# Nanobody substitutions on a bacterial VWFA domain-containing protein

The target is a VWFA domain-containing protein from Bacteria.

Target sequence: MLGAFALVSFLAAAAGGAWAADRAEVDLELILAVDVSGSIDEDEGRLQREGYLRALTDPGVIRAIQAGRRKKIAIAYVEWAGYRWQRLVADWTLVQDTATARALTEKIKASERVAGPFTSLSGIIDYSVPLFGKAYKGHRQVLDISGDGPNNRGRPVALARDQAVAKGIVINGLPIINERPNPWGRMPMQHLDLYYRNCVVGGQGSFLVVARNFIDFARAVRRKLILEIVGTTPPGRPVLAAAQPSGVPHCDAFLRPTQNYEDY

Starting nanobody, numbered like the target by simple position along the chain: DVQLVESGGGLVQPGGSLRLSCAASGDTFRINFMGWYRQAPGKQRELVATISRKGSTFYADSVKGRFTISRDNAKNTVYLQMNSLRPEDTAVYYCNAAFNDKYGPALEYWGQGTLVTVSS

All structures here are computed models, and every change in binding was judged by a structure prediction model's interface score, not by a laboratory measurement.

## F33->I

Replacing F33, in CDR1, with isoleucine brought a large predicted loss, so the starting nanobody remained the working design. F33 had packed against the target's G38, A115, G116 and P117. I33 kept the last three but lost G38. Elsewhere, N100 no longer packed on P117, and the backbone hydrogen bond from Y103 to R186 disappeared. A likely reason is that isoleucine, smaller and not aromatic, covered this surface less fully.

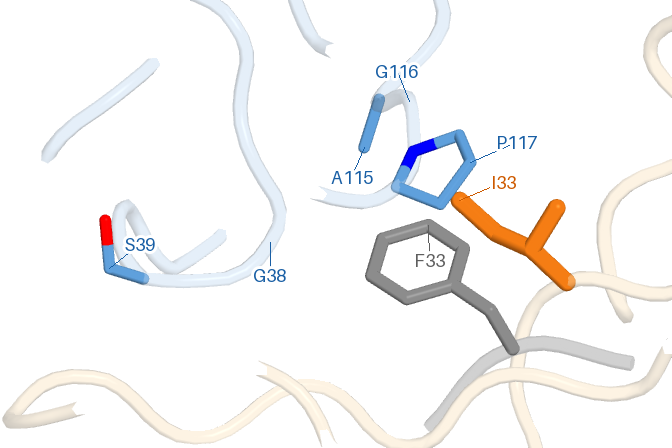
F33->I, with the old side chain in gray, the new one in orange and target residues G38, S39, A115, G116 and P117 in blue. The close-ups each come from a single predicted structure, whose polar contacts are dashed; the text goes by what most predictions agree on, which may be fewer bonds.

## E108->D

This substitution in CDR3 ranked better, and D108 was carried into the working design. E108 had packed on the target's F118, formed a salt bridge with R153 and hydrogen-bonded to Y264. D108 gave up the Y264 bond but kept F118 and R153, and added a salt bridge with R256. Packing of F99 on W184 and of N100 on P117 was lost. The gain may reflect a shorter acid, with its charge unchanged, engaging two arginines instead of one.

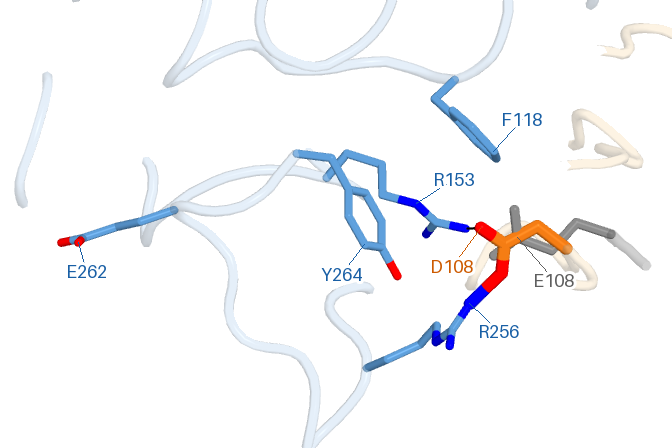
E108->D, shown with target residues F118, R153, R256, E262 and Y264.

## N100->Y / L107->F / D108->N

With these three CDR3 substitutions together, the mutant was far less likely to bind, by the model, and the working design stood. Before the change, N100 packed on F118 and hydrogen-bonded to its backbone, L107 only grazed F118, and D108 held R153 and R256 through salt bridges. Afterward the model could not place any of the three new residues reliably against the target. Asparagine carries no charge, so losing the salt bridges probably contributed, but the trial cannot divide the blame.

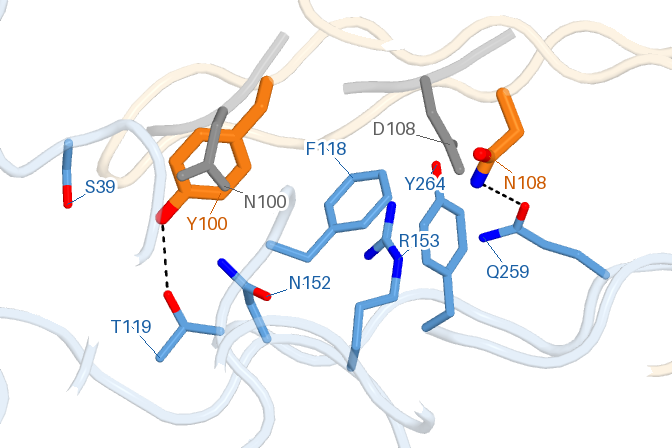
N100->Y and D108->N, shown with target residues S39, F118, T119, N152, R153, Q259 and Y264.

## Y103->T

Predicted binding was essentially unchanged by this CDR3 substitution, and Y103 was retained. The tyrosine had packed on the target's M187, P188 and M189. The much smaller T103 lost M189 but still packed on M187 and P188, and it added packing and a hydrogen bond to R186. One polar contact may have offset the lost aromatic surface, which suggests that a large ring was not essential here.

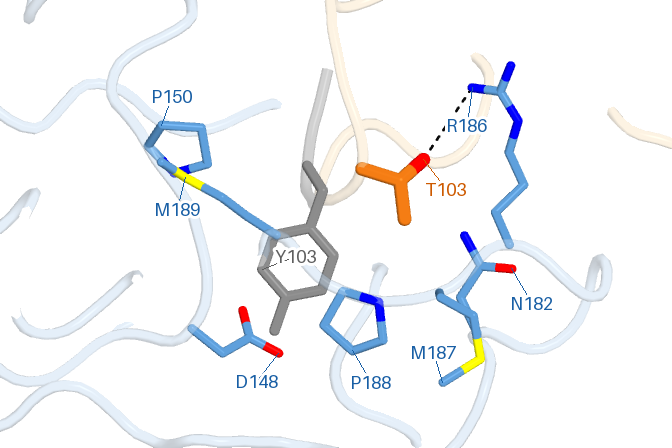
Y103->T, shown with target residues D148, P150, N182, R186, M187, P188 and M189.

## T50->I / K54->Y / K102->T

This mutant, with two substitutions in CDR2 and one in CDR3, ranked far worse, leaving the working design as it was. T50 had hydrogen-bonded to the target's W85 and packed on P117; I50 packed on both but made no hydrogen bond. K54 had a salt bridge with E42, whereas Y54 made only slight contact with E42 and P183. K102 had paired with D148 and hydrogen-bonded to the backbone of S39, while T102 merely packed on G149. Two positive charges facing acidic residues were removed, a plausible cause of harm, though the three effects cannot be separated here.

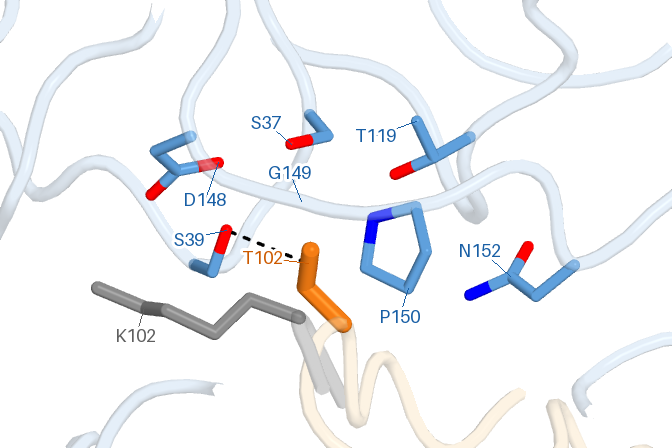
K102->T, shown with target residues S37, S39, T119, D148, G149, P150 and N152.

## D108->G

Removing the side chain at position 108 was predicted to weaken binding, and D108 stayed. The aspartate's packing on F118 and its salt bridges with R153 and R256 gave way to slight contacts with F118, R153 and Q259. N100 regained packing on P117 and Y103 packed on R186, but these additions did not make up the difference. The simplest inference is that the target's two arginines favor a negative charge opposite them.

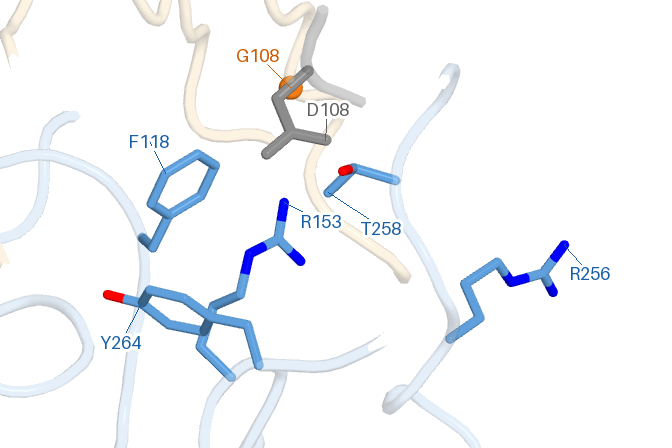
D108->G, shown with target residues F118, R153, R256, T258 and Y264.

## T57->N

This CDR2 substitution left the prediction about where it was, and the working design kept T57. Both the threonine and the asparagine made only slight contact with the target's V114. The one other change was the loss of Y103's packing on M189. A polar residue had replaced another polar residue at the margin of the interface, so a small effect is unsurprising.

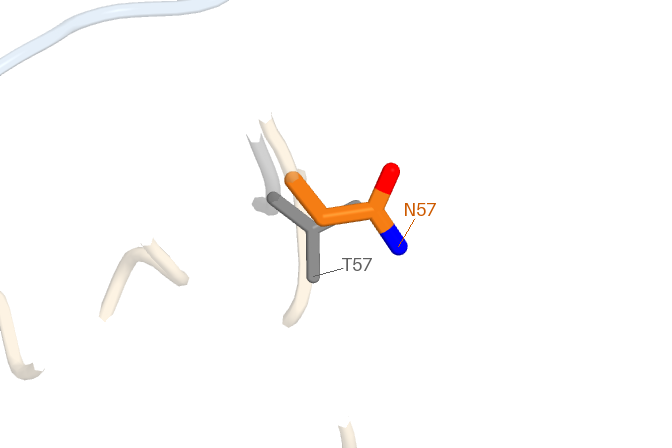
T57->N, with no target residue close enough to be drawn.

## A106->G

The mutant ranked level with the working design, which therefore kept A106. This CDR3 alanine had packed on the target's F118 and N152. G106 lost that packing, but its backbone hydrogen-bonded to R153, as did the backbone of neighboring P105. The new backbone bonds may have compensated for the loss of a very small side chain.

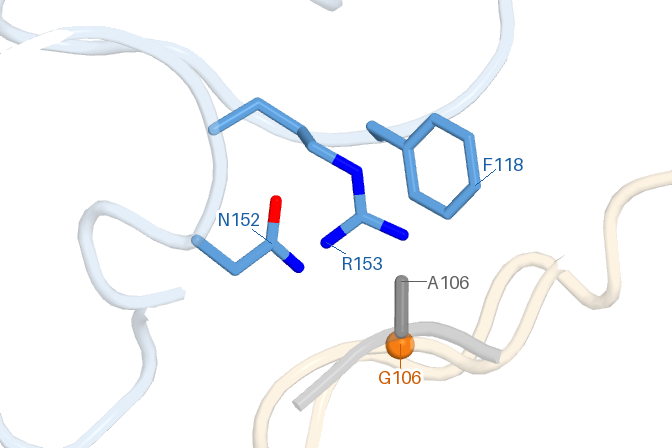
A106->G, shown with target residues F118, N152 and R153.

## T50->V

Valine in place of T50 caused a large predicted loss, and the threonine was kept. V50 still packed on the target's W85, but it lost the hydrogen bond to W85 and the packing on P117. L47 also stopped packing on W85. Y103 gained contacts with R180, N182 and R186, without rescuing the ranking. Valine is close to threonine in size but has no hydroxyl, so the missing hydrogen bond is the likeliest explanation. The same loss accompanied I50 in the earlier triple mutant.

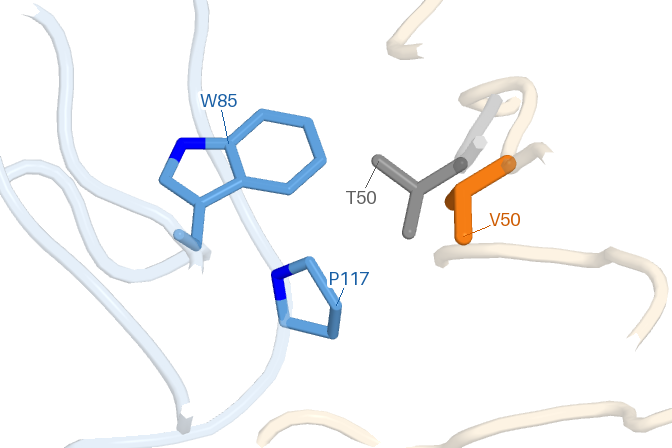
T50->V, shown with target residues W85 and P117.

## G104->T

Predicted binding held steady with this CDR3 substitution, and G104 remained. The glycine had only brushed the target's N152, R186 and F254, while T104 packed on R186. Y103 also packed on R186 but lost M189. The added side chain was apparently tolerated, yet its extra contact brought no predicted benefit.

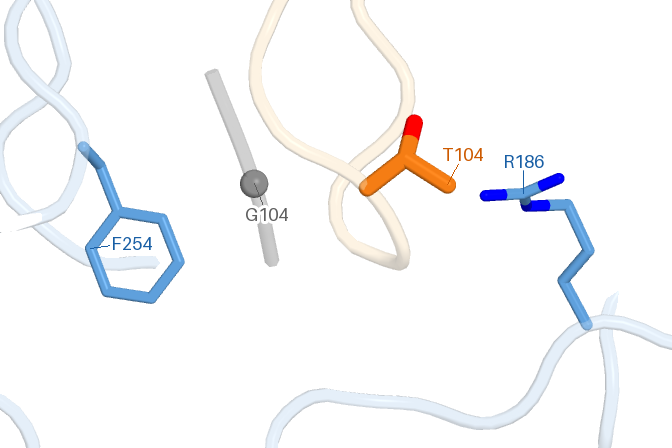
G104->T, shown with target residues R186 and F254.

## F29->S / Y103->G / L107->E

Together, these substitutions ranked better, and all three entered the working design alongside D108. In CDR1, F29 had no steady target contact, and S29 only touched W184 lightly. In CDR3, Y103 gave up its packing on M187, P188 and M189 for slight contacts as G103; L107 had grazed F118, and E107 grazed F118 and R186. Elsewhere, N100 hydrogen-bonded to the backbone of G38, and K102 packed on N182. Trimming position 103 may have let its neighbors settle differently, but the contribution of each substitution is unknown.

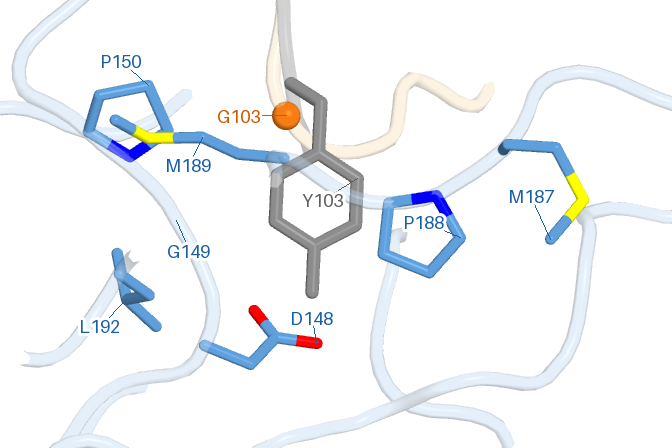
Y103->G, shown with target residues D148, G149, P150, M187, P188, M189 and L192.

## F33->M

Methionine at this CDR1 position was predicted to weaken binding greatly, so F33 stayed. As with isoleucine, M33 packed on A115, G116 and P117 but not on G38. N100 switched its hydrogen bond from the backbone of G38 to that of F118. Methionine is longer than isoleucine but also lacks an aromatic ring, so both failures fit a preference for the flat ring of phenylalanine.

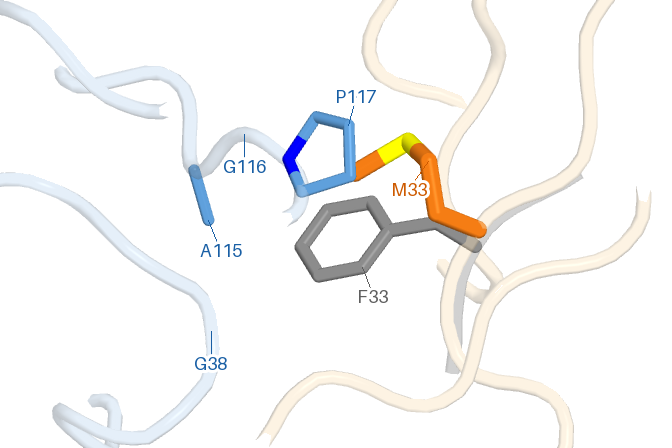
F33->M, shown with target residues G38, A115, G116 and P117.

## F58->E

A glutamate at position 58, in CDR2, made the mutant far less likely to bind, by the model, and F58 was retained. Both side chains packed on the target's W85 and R87. Around E58, however, T50 lost its hydrogen bond to W85 and its packing on P117, and N100 lost its bond to the backbone of G38. Y37 gained packing on Y264. A charged, non-aromatic group probably suited the surface of W85 poorly, even with R87 nearby.

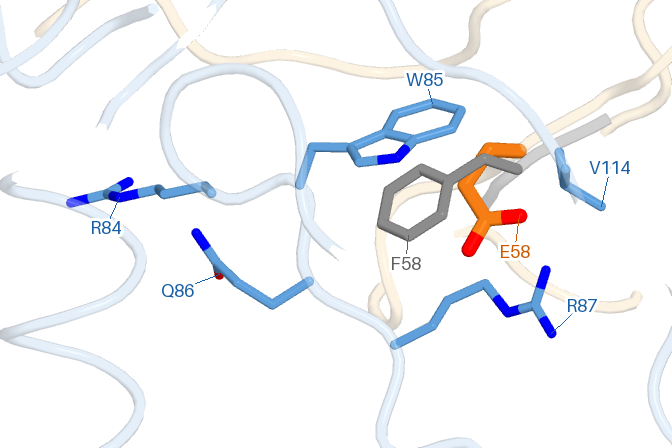
F58->E, shown with target residues R84, W85, Q86, R87 and V114.

## A98->Y / G103->V / G104->M

This CDR3 triple mutant suffered a large predicted loss, and none of its substitutions was carried forward. Y98 packed on P117 as well as on F118, the only one of the two that A98 had touched. V103 packed on R186, and M104 packed on P150 and F254, but G104's backbone hydrogen bond to N152 was gone. D101 lost its salt bridge with R186, P105 its packing on F254, and A106 its packing on F118. Three larger side chains may have crowded the loop out of place; which of them mattered most is unresolved.

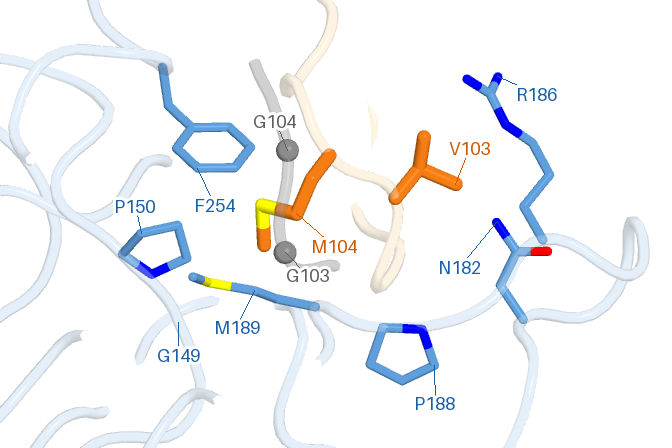
G103->V and G104->M, shown with target residues G149, P150, N182, R186, P188, M189 and F254.

## F58->Y

Tyrosine differs from phenylalanine by a single hydroxyl, yet this mutant ranked far worse, and F58 stayed. Y58 kept the packing on W85 and R87 and even added hydrogen bonds to the backbone of R84 and Q86. N100 moved its hydrogen bond from the backbone of G38 to that of F118, and K102 lost its packing on N182. The contacts do not account for so large a drop; a cost of placing a polar group here is only a possibility.

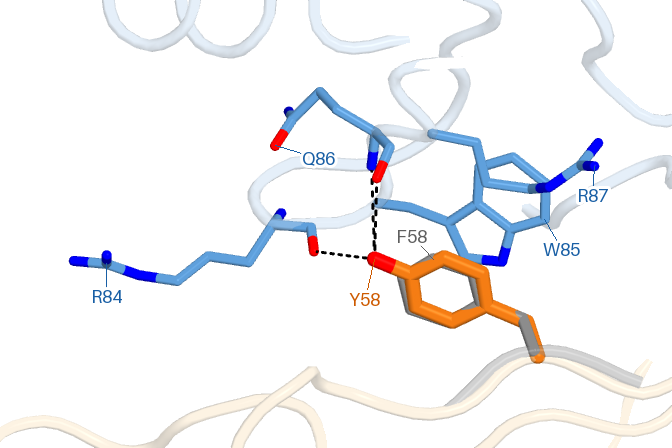
F58->Y, shown with target residues R84, W85, Q86 and R87.

## F58->W

Tryptophan gave a predicted loss too, though not as severe as tyrosine's, and the working design was unaltered. W58 packed on the same W85 and R87. Q44 gained a hydrogen bond to R84 and N100 packed on P117, while N100's shift to the F118 backbone and K102's loss of N182 were seen again. The larger ring system may have fitted less well, but the listed contacts give no clear reason.

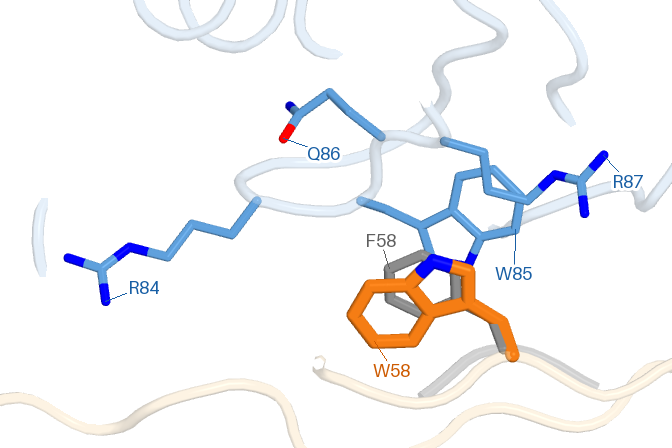
F58->W, shown with target residues R84, W85, Q86 and R87.

## S56->G

This small CDR2 substitution was predicted to strengthen binding, and G56 joined the working design. S56 had lightly touched the target's E112 and V114; G56 touched only V114. Elsewhere, N100 packed on P117 and exchanged its hydrogen bond to the G38 backbone for one to F118, while A106 gained a backbone hydrogen bond to R153. That same N100 exchange had accompanied losses in other mutants, so it cannot by itself decide the ranking. Direct contacts at position 56 do not explain the gain.

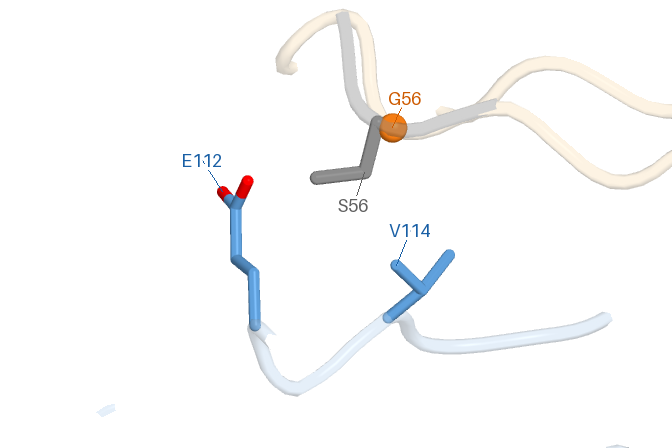
S56->G, shown with target residues E112 and V114.

## The best design

The S56->G mutant was the best overall, and it ranked far better than the starting nanobody. It combined F29->S, S56->G, Y103->G, L107->E and E108->D.

Final sequence: DVQLVESGGGLVQPGGSLRLSCAASGDTSRINFMGWYRQAPGKQRELVATISRKGGTFYADSVKGRFTISRDNAKNTVYLQMNSLRPEDTAVYYCNAAFNDKGGPAEDYWGQGTLVTVSS

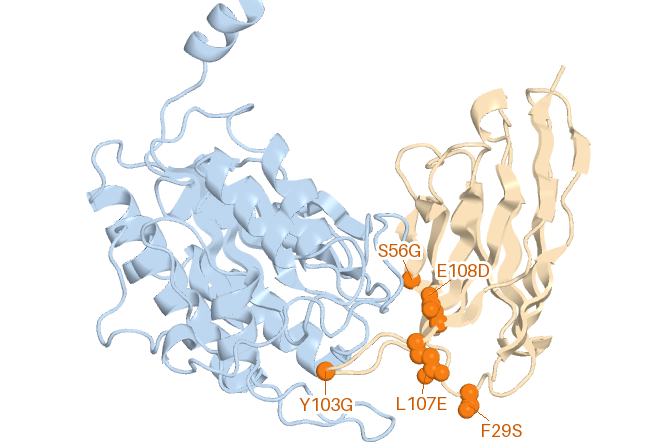
The whole final complex, with the target in pale blue, the binder in pale orange and the side chains that differ from the start as orange spheres.

## What this target wants from a binder

The predictions favor phenylalanine at two positions. F33 covers G38, A115, G116 and P117, and both aliphatic isoleucine and flexible methionine cost heavily. F58 lies on W85 and R87, where glutamate, tyrosine and tryptophan all ranked worse; packing on the same residues was evidently not enough.

Between them, T50 is best kept for its hydrogen bond to W85. Valine alone was strongly disfavored, and isoleucine appeared only in a losing combination.

Position 108 calls for a short acid facing R153 and R256. Aspartate ranked above glutamate, and glycine was worse than aspartate. Asparagine also failed, but alongside two other substitutions. Lysines at 54 and 102 have acidic partners, E42 for the first and D148 or E44 for the second, so keeping them is sensible, although their replacements were never tested apart from a change at T50.

Elsewhere the demands look looser. T57->N, A106->G and, in an earlier background, G104->T changed little. At position 103, threonine matched tyrosine, and glycine belonged to an improved combination. Larger residues at 98, 103 and 104 together are best avoided, with the culprit unknown. Glycine at 56 is favored for reasons the contacts do not reveal, and the separate value of S29 and E107 remains open.